# Shaping a minibinder against a clostridial acyltransferase family protein

The starting design is an 83-residue helical minibinder that lays its third helix, the following loop and its fourth helix against a patch of strands and loops. Its target is a lecithin retinol acyltransferase family protein from Clostridia, possibly one domain of a larger chain.

Target sequence: MKWVYRECQYGDIIRVKLGSVYHYGIFASEDEVIAFGLPPTAENLKNQQDIKVLATDIDVFSCGNMIETAQLTLNEKRKRQSPDKTVSAARARIGEGSYNLIHNNCEHFVNEIVFGKKISEQELEVRRKWMRFHENKEGL

Starting binder: MTLARRFHEELVRGPKSGADRRAAREVIRELKRAKRKGDKELYNKYKQKALNLFWKFYRENGRKNPVLSPEEADKIIDEAISA

Predicted starting complex, target first:
Amino acid sequence: MKWVYRECQYGDIIRVKLGSVYHYGIFASEDEVIAFGLPPTAENLKNQQDIKVLATDIDVFSCGNMIETAQLTLNEKRKRQSPDKTVSAARARIGEGSYNLIHNNCEHFVNEIVFGKKISEQELEVRRKWMRFHENKEGL
Amino acid sequence: MTLARRFHEELVRGPKSGADRRAAREVIRELKRAKRKGDKELYNKYKQKALNLFWKFYRENGRKNPVLSPEEADKIIDEAISA
């Protein structure tokens, strides 16, 4: 998949860059972005007691940063769940805490929701190494 | 017509209300200011606002919004504020 700037549409995977890390969500509307946790700003990290799946408006999600939208390949479009199923599945998980999520990160949450399948262990390991490299600069 | 020229035209001539016209003028002004100061954080803030206004105006004028790479968006914004 590639990351582009385009008008967000129902069921899109979106992300924002916060320092050296990304925060990911599912777009339903400007008033409903479903994500695992709040954006990892310094203020939000101080208040993190119960990280869970939640819905916010797009301004809370973005924190004033550039919103990137996933442009899926043809193969990824074939493998993805429909926008309706994607948003319904994300909504059904609102309130779900870190105990209920195997990997406890926002990227894994959106990938699991959108594709309805576990990512292979090799893909997860590549993503973990990439994420650890960037997160080590931020202490996350 | 290039996408950069259309982007600029939509921000300048696309607004249908006084409030939208003022918002578009402010965004252009603040992008120019941020670029002069070299303030990348402020520039990105107003770049997103410019894209949001463009998507709104372009849709309201019956057009299909484009898909932009980050490089295309930077080029289009820079060209639009240089006009």

The binder's Asn44, Lys47 and Gln48 gather around the target's Met66. Further along, binder residues from Leu51 to Ala73 meet the target's stretch from Val4 to Glu7.

Every structure and outcome here comes from computation, with no experiment behind it. Each variant is compared with the parent sequence, meaning the best design so far, and all replacements are in the binder.

## 1. What does Gln48→Leu/Arg59→Gln/Leu68→Ile do?

Gln48 touches the target's Met66 and hydrogen-bonds to its Ile67 backbone. Arg59 forms a salt bridge with target Glu7, and Leu68 pairs backbone to backbone with target Tyr5.

The modelled interface deteriorates sharply, leaving no reliable pose. Leucine cannot make a side-chain hydrogen bond and glutamine has no charge, so lost polar contacts are a plausible cause, though the replacements cannot be separated.

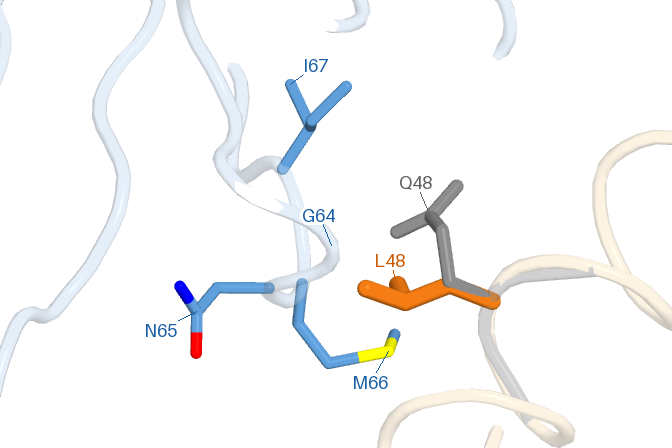
Gln48→Leu laid onto the parent's pose near target Met66 and Ile67, with the old side chain gray, the new one orange and target residues blue. Dashes in these pictures mark polar contacts in a single prediction; only those that persist from model to model count as bonds in the text.

## 2. How does Val67→Gln/Leu68→Trp fare?

In the binder's loop, Val67 rests against the target's Val4 and Arg6, while Leu68 makes the backbone bond to Tyr5.

The pair is predicted to be tolerated, with no gain. Gln67 keeps valine's partners and adds a hydrogen bond to target Gln71. Trp68 preserves the bond to Tyr5, probably because main-chain atoms make it.

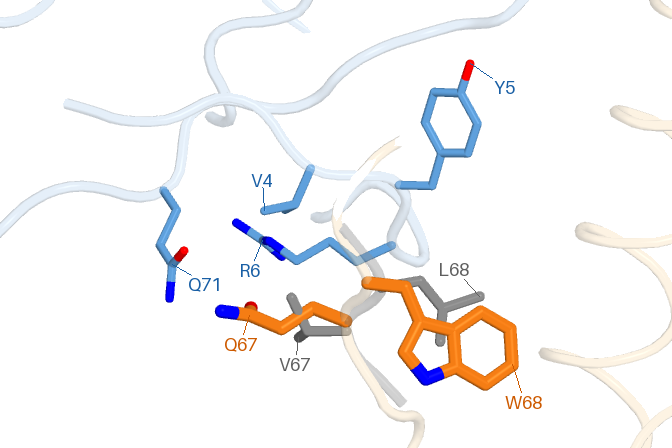
Val67→Gln/Leu68→Trp with target Val4, Tyr5, Arg6 and Gln71.

## 3. What follows from Val12→Thr/Lys49→Glu?

Neither Val12 in the first helix nor Lys49 in the third has steady contact with the target.

The predicted effect is negative, and the binder's placement becomes uncertain. Contacts do not explain this, although added polarity or the reversed charge might disturb the binder itself.

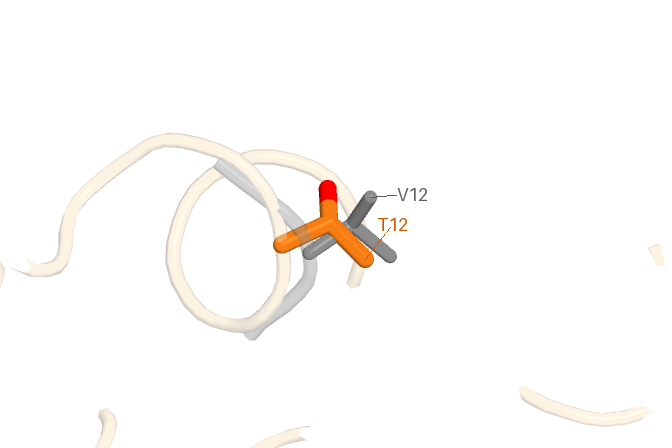
Val12→Thr, with no target residue near enough to draw.

## 4. What happens with Pro66→Tyr?

The binder's Pro66 sits in the loop and only grazes the target's Tyr5 and Arg6.

The calculation disfavors the replacement and finds no dependable pose. Proline restricts the backbone, so it may help hold the neighboring loop residues in position.

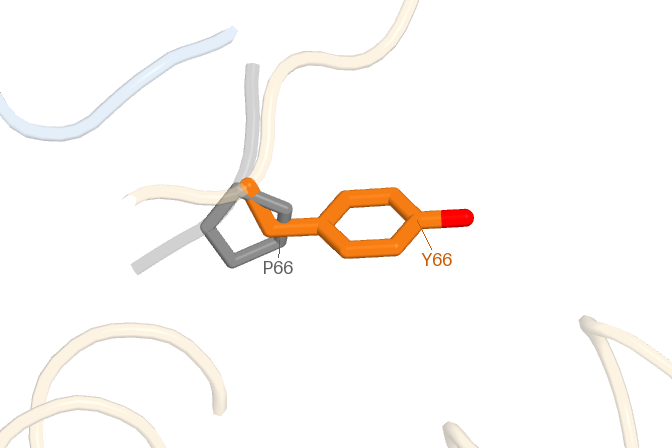
Pro66→Tyr, with no target residue within drawing range.

## 5. Where does Trp55→Phe/Pro70→Lys/Ala83→Leu lead?

Trp55 lies across the target's Tyr5, Arg6 and Glu7. Pro70 also touches Tyr5, while the terminal Ala83 has no lasting partner.

Predicted binding is essentially unchanged. The smaller Phe55 keeps Arg6 and Glu7 but loses Tyr5, and Leu83 stays out of contact. Lys70 touches Tyr5 and forms a salt bridge with target Glu68, but nearby target Arg15 carries a like charge that may offset the attraction.

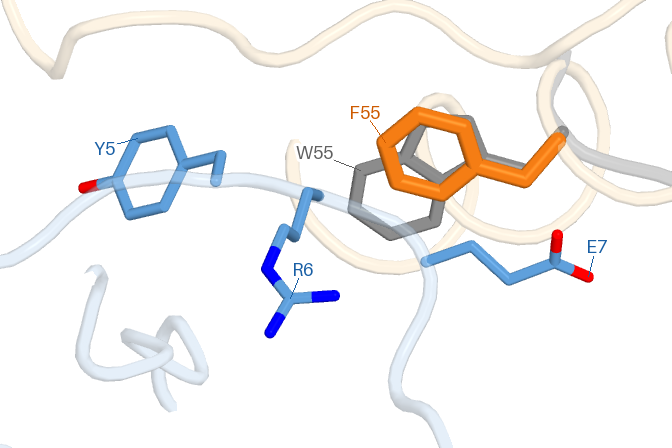
Trp55→Phe beside target Tyr5, Arg6 and Glu7.

## 6. What comes of Asn44→Pro/Lys47→Ser?

Both residues sit in the third helix and lean on the target's Met66.

The modelled interface improves, and this variant becomes the parent sequence. Ser47 still touches Met66, while Pro44 just brushes target residues 64 to 66. The binder's unchanged Lys45 now meets target Gly64 and forms a backbone hydrogen bond with it. The more compact side chains may let the helix settle closer, though neither can be credited alone.

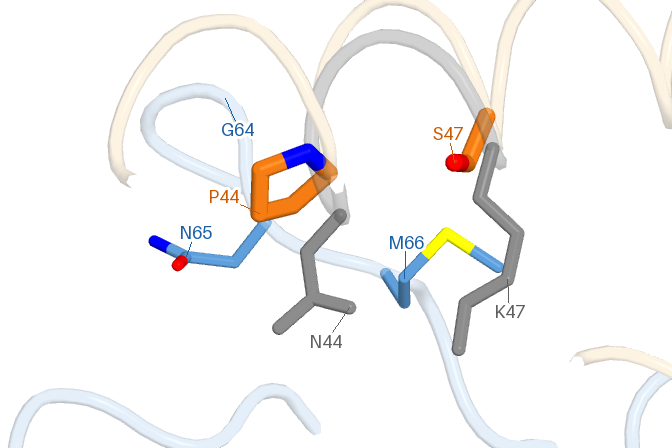
Asn44→Pro/Lys47→Ser with target Gly64, Asn65 and Met66.

## 7. How does Pro44→Met/Lys45→His/Pro66→Met turn out?

Pro44 skims the target's Gly64 to Met66, Lys45 bonds to Gly64, and the binder's Pro66 lightly touches target Tyr5 and Arg6.

Predicted binding is much weaker. Met44 makes fuller contact with the target's Asn65 and Met66, but His45 loses the backbone bond and hardly reaches Gly64. The new methionine at 66 remains peripheral. The lost bond and the removal of two rigid prolines could each contribute.

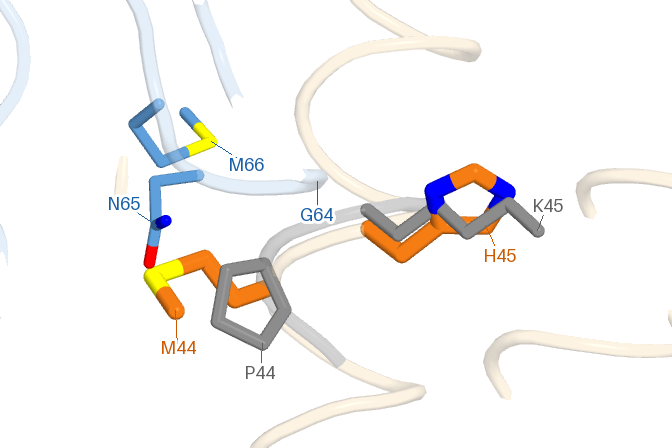
Pro44→Met/Lys45→His with target Gly64, Asn65 and Met66.

## 8. What does Gln48→Val/Leu68→Trp/Ser69→Met bring?

Gln48 contacts the target's Met66 and Ile67, bonding to the latter's backbone. Leu68 bonds to target Tyr5, which Ser69 only brushes.

The combination is predicted to be very damaging, with no convincing docked arrangement. Trp68 is tolerated in variant 2, which shifts suspicion to the other replacements, especially a valine that cannot reproduce glutamine's hydrogen bond.

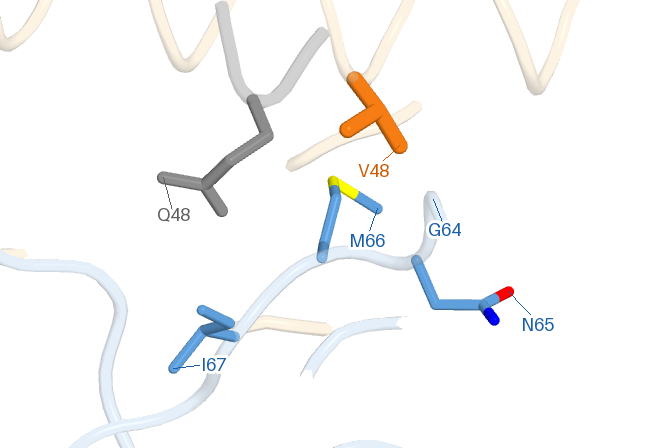
Gln48→Val near target Gly64 to Ile67.

## 9. What is the effect of Pro44→Ser/Gln48→Tyr/Val67→Phe?

Pro44 and Gln48 face the target's loop from Gly64 to Ile67, and the binder's Val67 sits against target Val4 and Arg6.

The calculation strongly disfavors this variant and cannot place it with confidence. Tyrosine can hydrogen-bond, but its reach and shape differ from glutamine's. Either new ring might also crowd the interface.

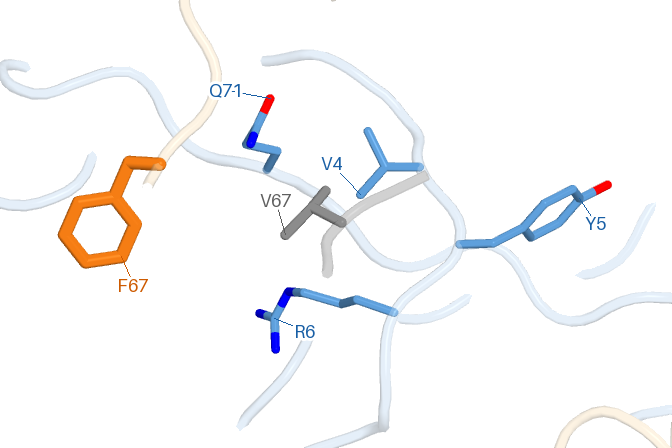
Val67→Phe overlaid on the parent's pose, with target Val4, Tyr5, Arg6 and Gln71.

## 10. What about Pro44→Gly/Leu68→Arg/Ser69→Asp?

Pro44 has glancing contact with the target's Gly64 to Met66. Leu68 supplies the backbone bond to target Tyr5, and Ser69 lies at that residue's fringe.

The predicted effect is strongly negative, and no trustworthy pose emerges. Glycine may loosen the helix, or the new charges may unsettle the loop, but neither idea is tested separately.

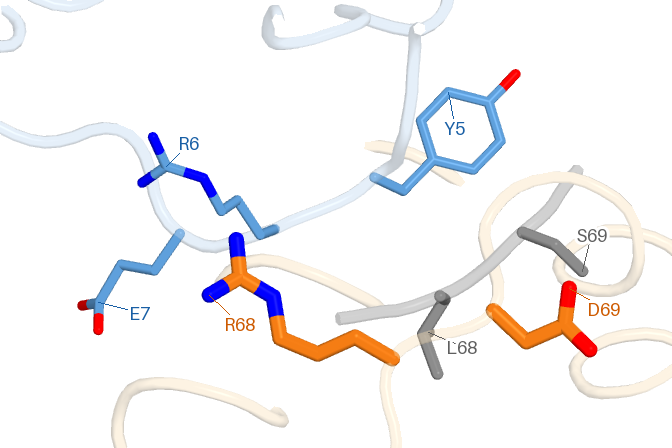
Leu68→Arg/Ser69→Asp overlaid on the parent's pose, near target Tyr5, Arg6 and Glu7.

## 11. What does Leu51→Tyr change?

Leu51 projects from the third helix onto the target's Tyr5.

With this one replacement, the modelled interface deteriorates severely and the pose becomes unreliable. The space near the target's Tyr5 and Met66 probably suits a moderate aliphatic side chain better than a long, rigid ring with a polar tip.

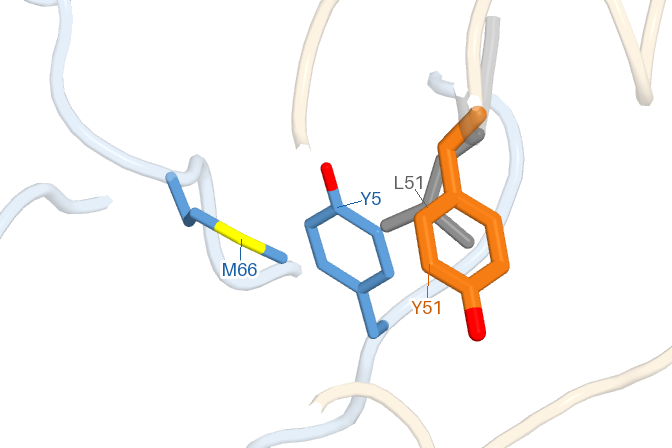
Leu51→Tyr with target Tyr5 and Met66.

## 12. Does Ser69→Gly make a difference?

Ser69, in the binder's loop, makes only faint contact with the target's Tyr5.

The calculation is indifferent, so the parent sequence stays. Gly69 grazes Tyr5 in the same way, suggesting that serine's hydroxyl contributes little.

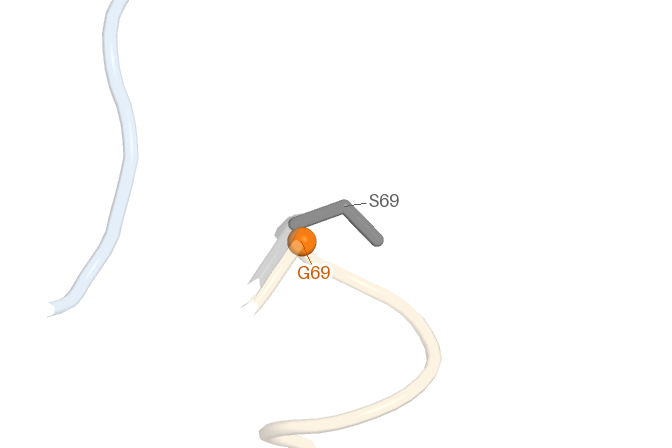
Ser69→Gly, with no target residue close enough to show.

## 13. How does Gln48→Ala compare?

Here only Gln48 changes, the residue that touches the target's Met66 and Ile67 and bonds to the Ile67 backbone.

Predicted binding is far weaker, and the binder no longer docks convincingly. Alanine suits a helix well, so the likely cause is the loss of glutamine's hydrogen bond and packing. That could also account for variants 1, 8 and 9.

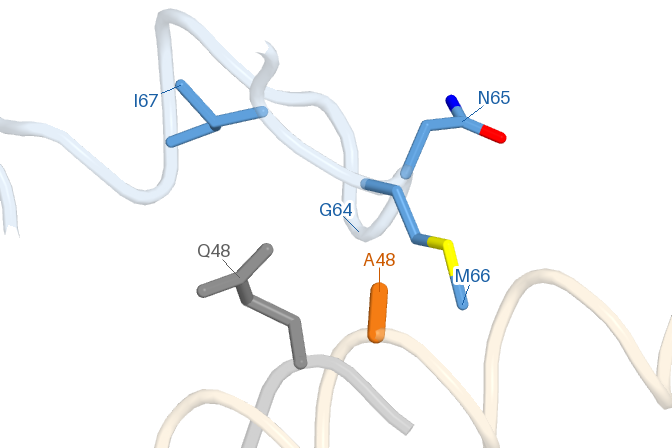
Gln48→Ala near target Gly64 to Ile67.

## 14. What results from Pro70→Phe?

In the current parent sequence, Pro70 of the fourth helix only skims the target's Trp3 and Tyr5.

The replacement is predicted to be advantageous and is carried forward. Phe70 lies against the target's Trp3, Val4, Tyr5 and Glu68. Its broad ring probably covers aromatic and nonpolar surface that proline leaves open, without the charge conflict Lys70 meets in variant 5.

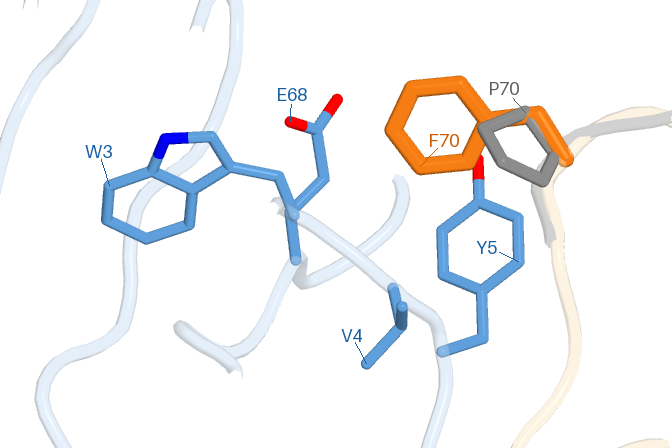
Pro70→Phe with target Trp3, Val4, Tyr5 and Glu68.

## 15. Does Ala19→Ser/Glu60→Ala matter?

Ala19 in the second helix and Glu60 in the third make no sustained contact with the target.

The variant is disfavored by the calculation. Neither new residue engages the target, so the contacts offer no explanation.

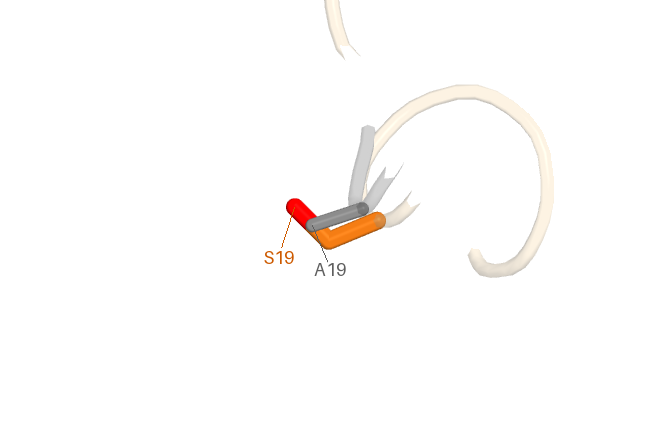
Ala19→Ser, with no target residue near enough to appear.

## 16. How does Trp55→Gln/Leu68→Ser/Ala73→Ile play out?

All three residues meet the target's Tyr5: Trp55 while also covering Arg6 and Glu7, Leu68 through its backbone, and Ala73 from the fourth helix.

The predicted damage is large, with no well-defined pose remaining. Swapping two hydrophobic side chains for smaller polar ones may strip away support around Tyr5, although Ile73 could share the blame.

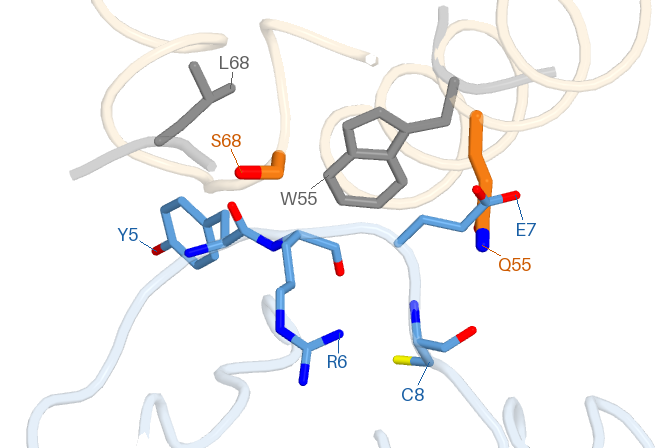
Trp55→Gln/Leu68→Ser superposed on the parent's pose, with target Tyr5 to Cys8.

## 17. What does Pro44→Gln/Tyr58→Gln amount to?

Pro44 lightly touches the target's Gly64 to Met66, while Tyr58 has no steady partner there.

The predicted effect is neutral, and the parent sequence is kept. Gln44 rests on target Met66, the binder's Lys45 loses its packing against Gly64, and Gln58 stays clear. The gain and loss may cancel, and proline does not appear essential at 44.

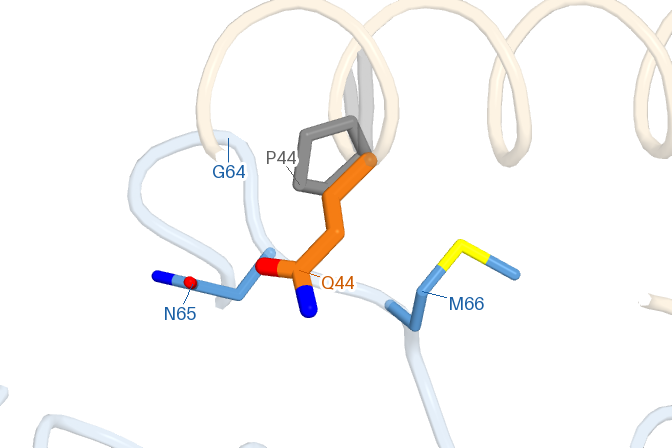
Pro44→Gln with target Gly64, Asn65 and Met66.

## 18. What happens with Glu10→Phe/Trp55→Phe/Ala73→Trp?

Glu10 in the first helix has no regular target contact. Trp55 spans the target's Tyr5 to Glu7, and Ala73 touches Tyr5.

The calculation favors this variant, which becomes the parent sequence. Phe55 keeps Arg6 and Glu7, Trp73 lies against Tyr5, and the binder's Asn65 now nestles against Glu7 as well as hydrogen-bonding to it. Phe10 stays off the interface. Trp73 may cover the part of Tyr5 that the smaller Phe55 gives up, but no variant isolates it.

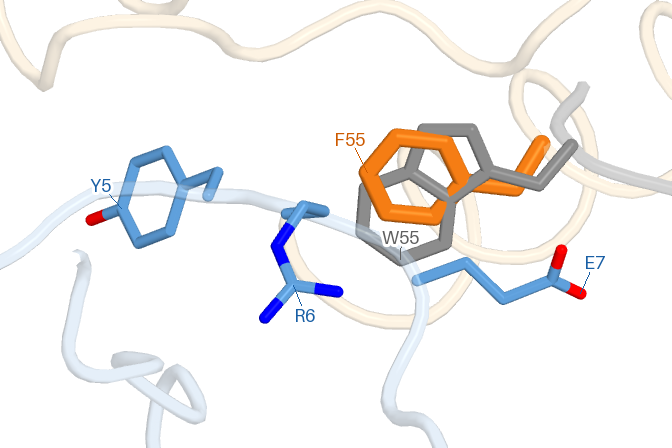
Trp55→Phe next to target Tyr5, Arg6 and Glu7.

## What does this target want from a binder?

Variant 18 is the best design overall, carrying Glu10→Phe/Asn44→Pro/Lys47→Ser/Trp55→Phe/Pro70→Phe/Ala73→Trp. Its interface is confidently modelled, and its predicted binding is far stronger than the starting design's.

Final binder: MTLARRFHEFLVRGPKSGADRRAAREVIRELKRAKRKGDKELYPKYSQKALNLFFKFYRENGRKNPVLSFEEWDKIIDEAISA

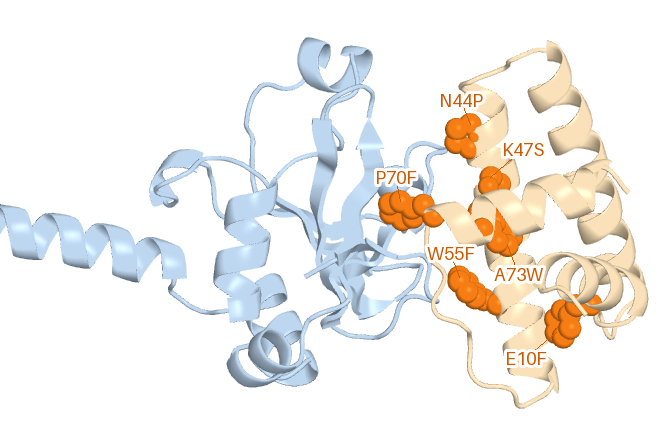
The final complex, with the target pale blue, the binder pale orange and side chains that differ from the start as orange spheres.

The predictions favor hydrophobic cover around the target's Tyr5, supplied by the binder's Leu51, Phe70 and Trp73. Phe70, which also reaches target Trp3, is the only replacement shown to help on its own. An aromatic ring at binder position 55 suits the target's Arg6 and Glu7.

Polar contacts frame that patch. Binder Gln48 bonds to the target's Ile67 backbone, and no replacement tried for it succeeds. The backbones of binder Lys45 and Leu68 pair with target Gly64 and Tyr5, while binder Arg59 and Asn65 hold Glu7. Compact residues at binder positions 44 and 47 are favored as a pair, though 44 allows some variety.

The calculations argue against replacing Gln48, putting tyrosine at binder position 51 or 66, and making 55 and 68 polar together. They also caution against treating residues outside the interface as free to change, since those replacements can weaken predicted binding too.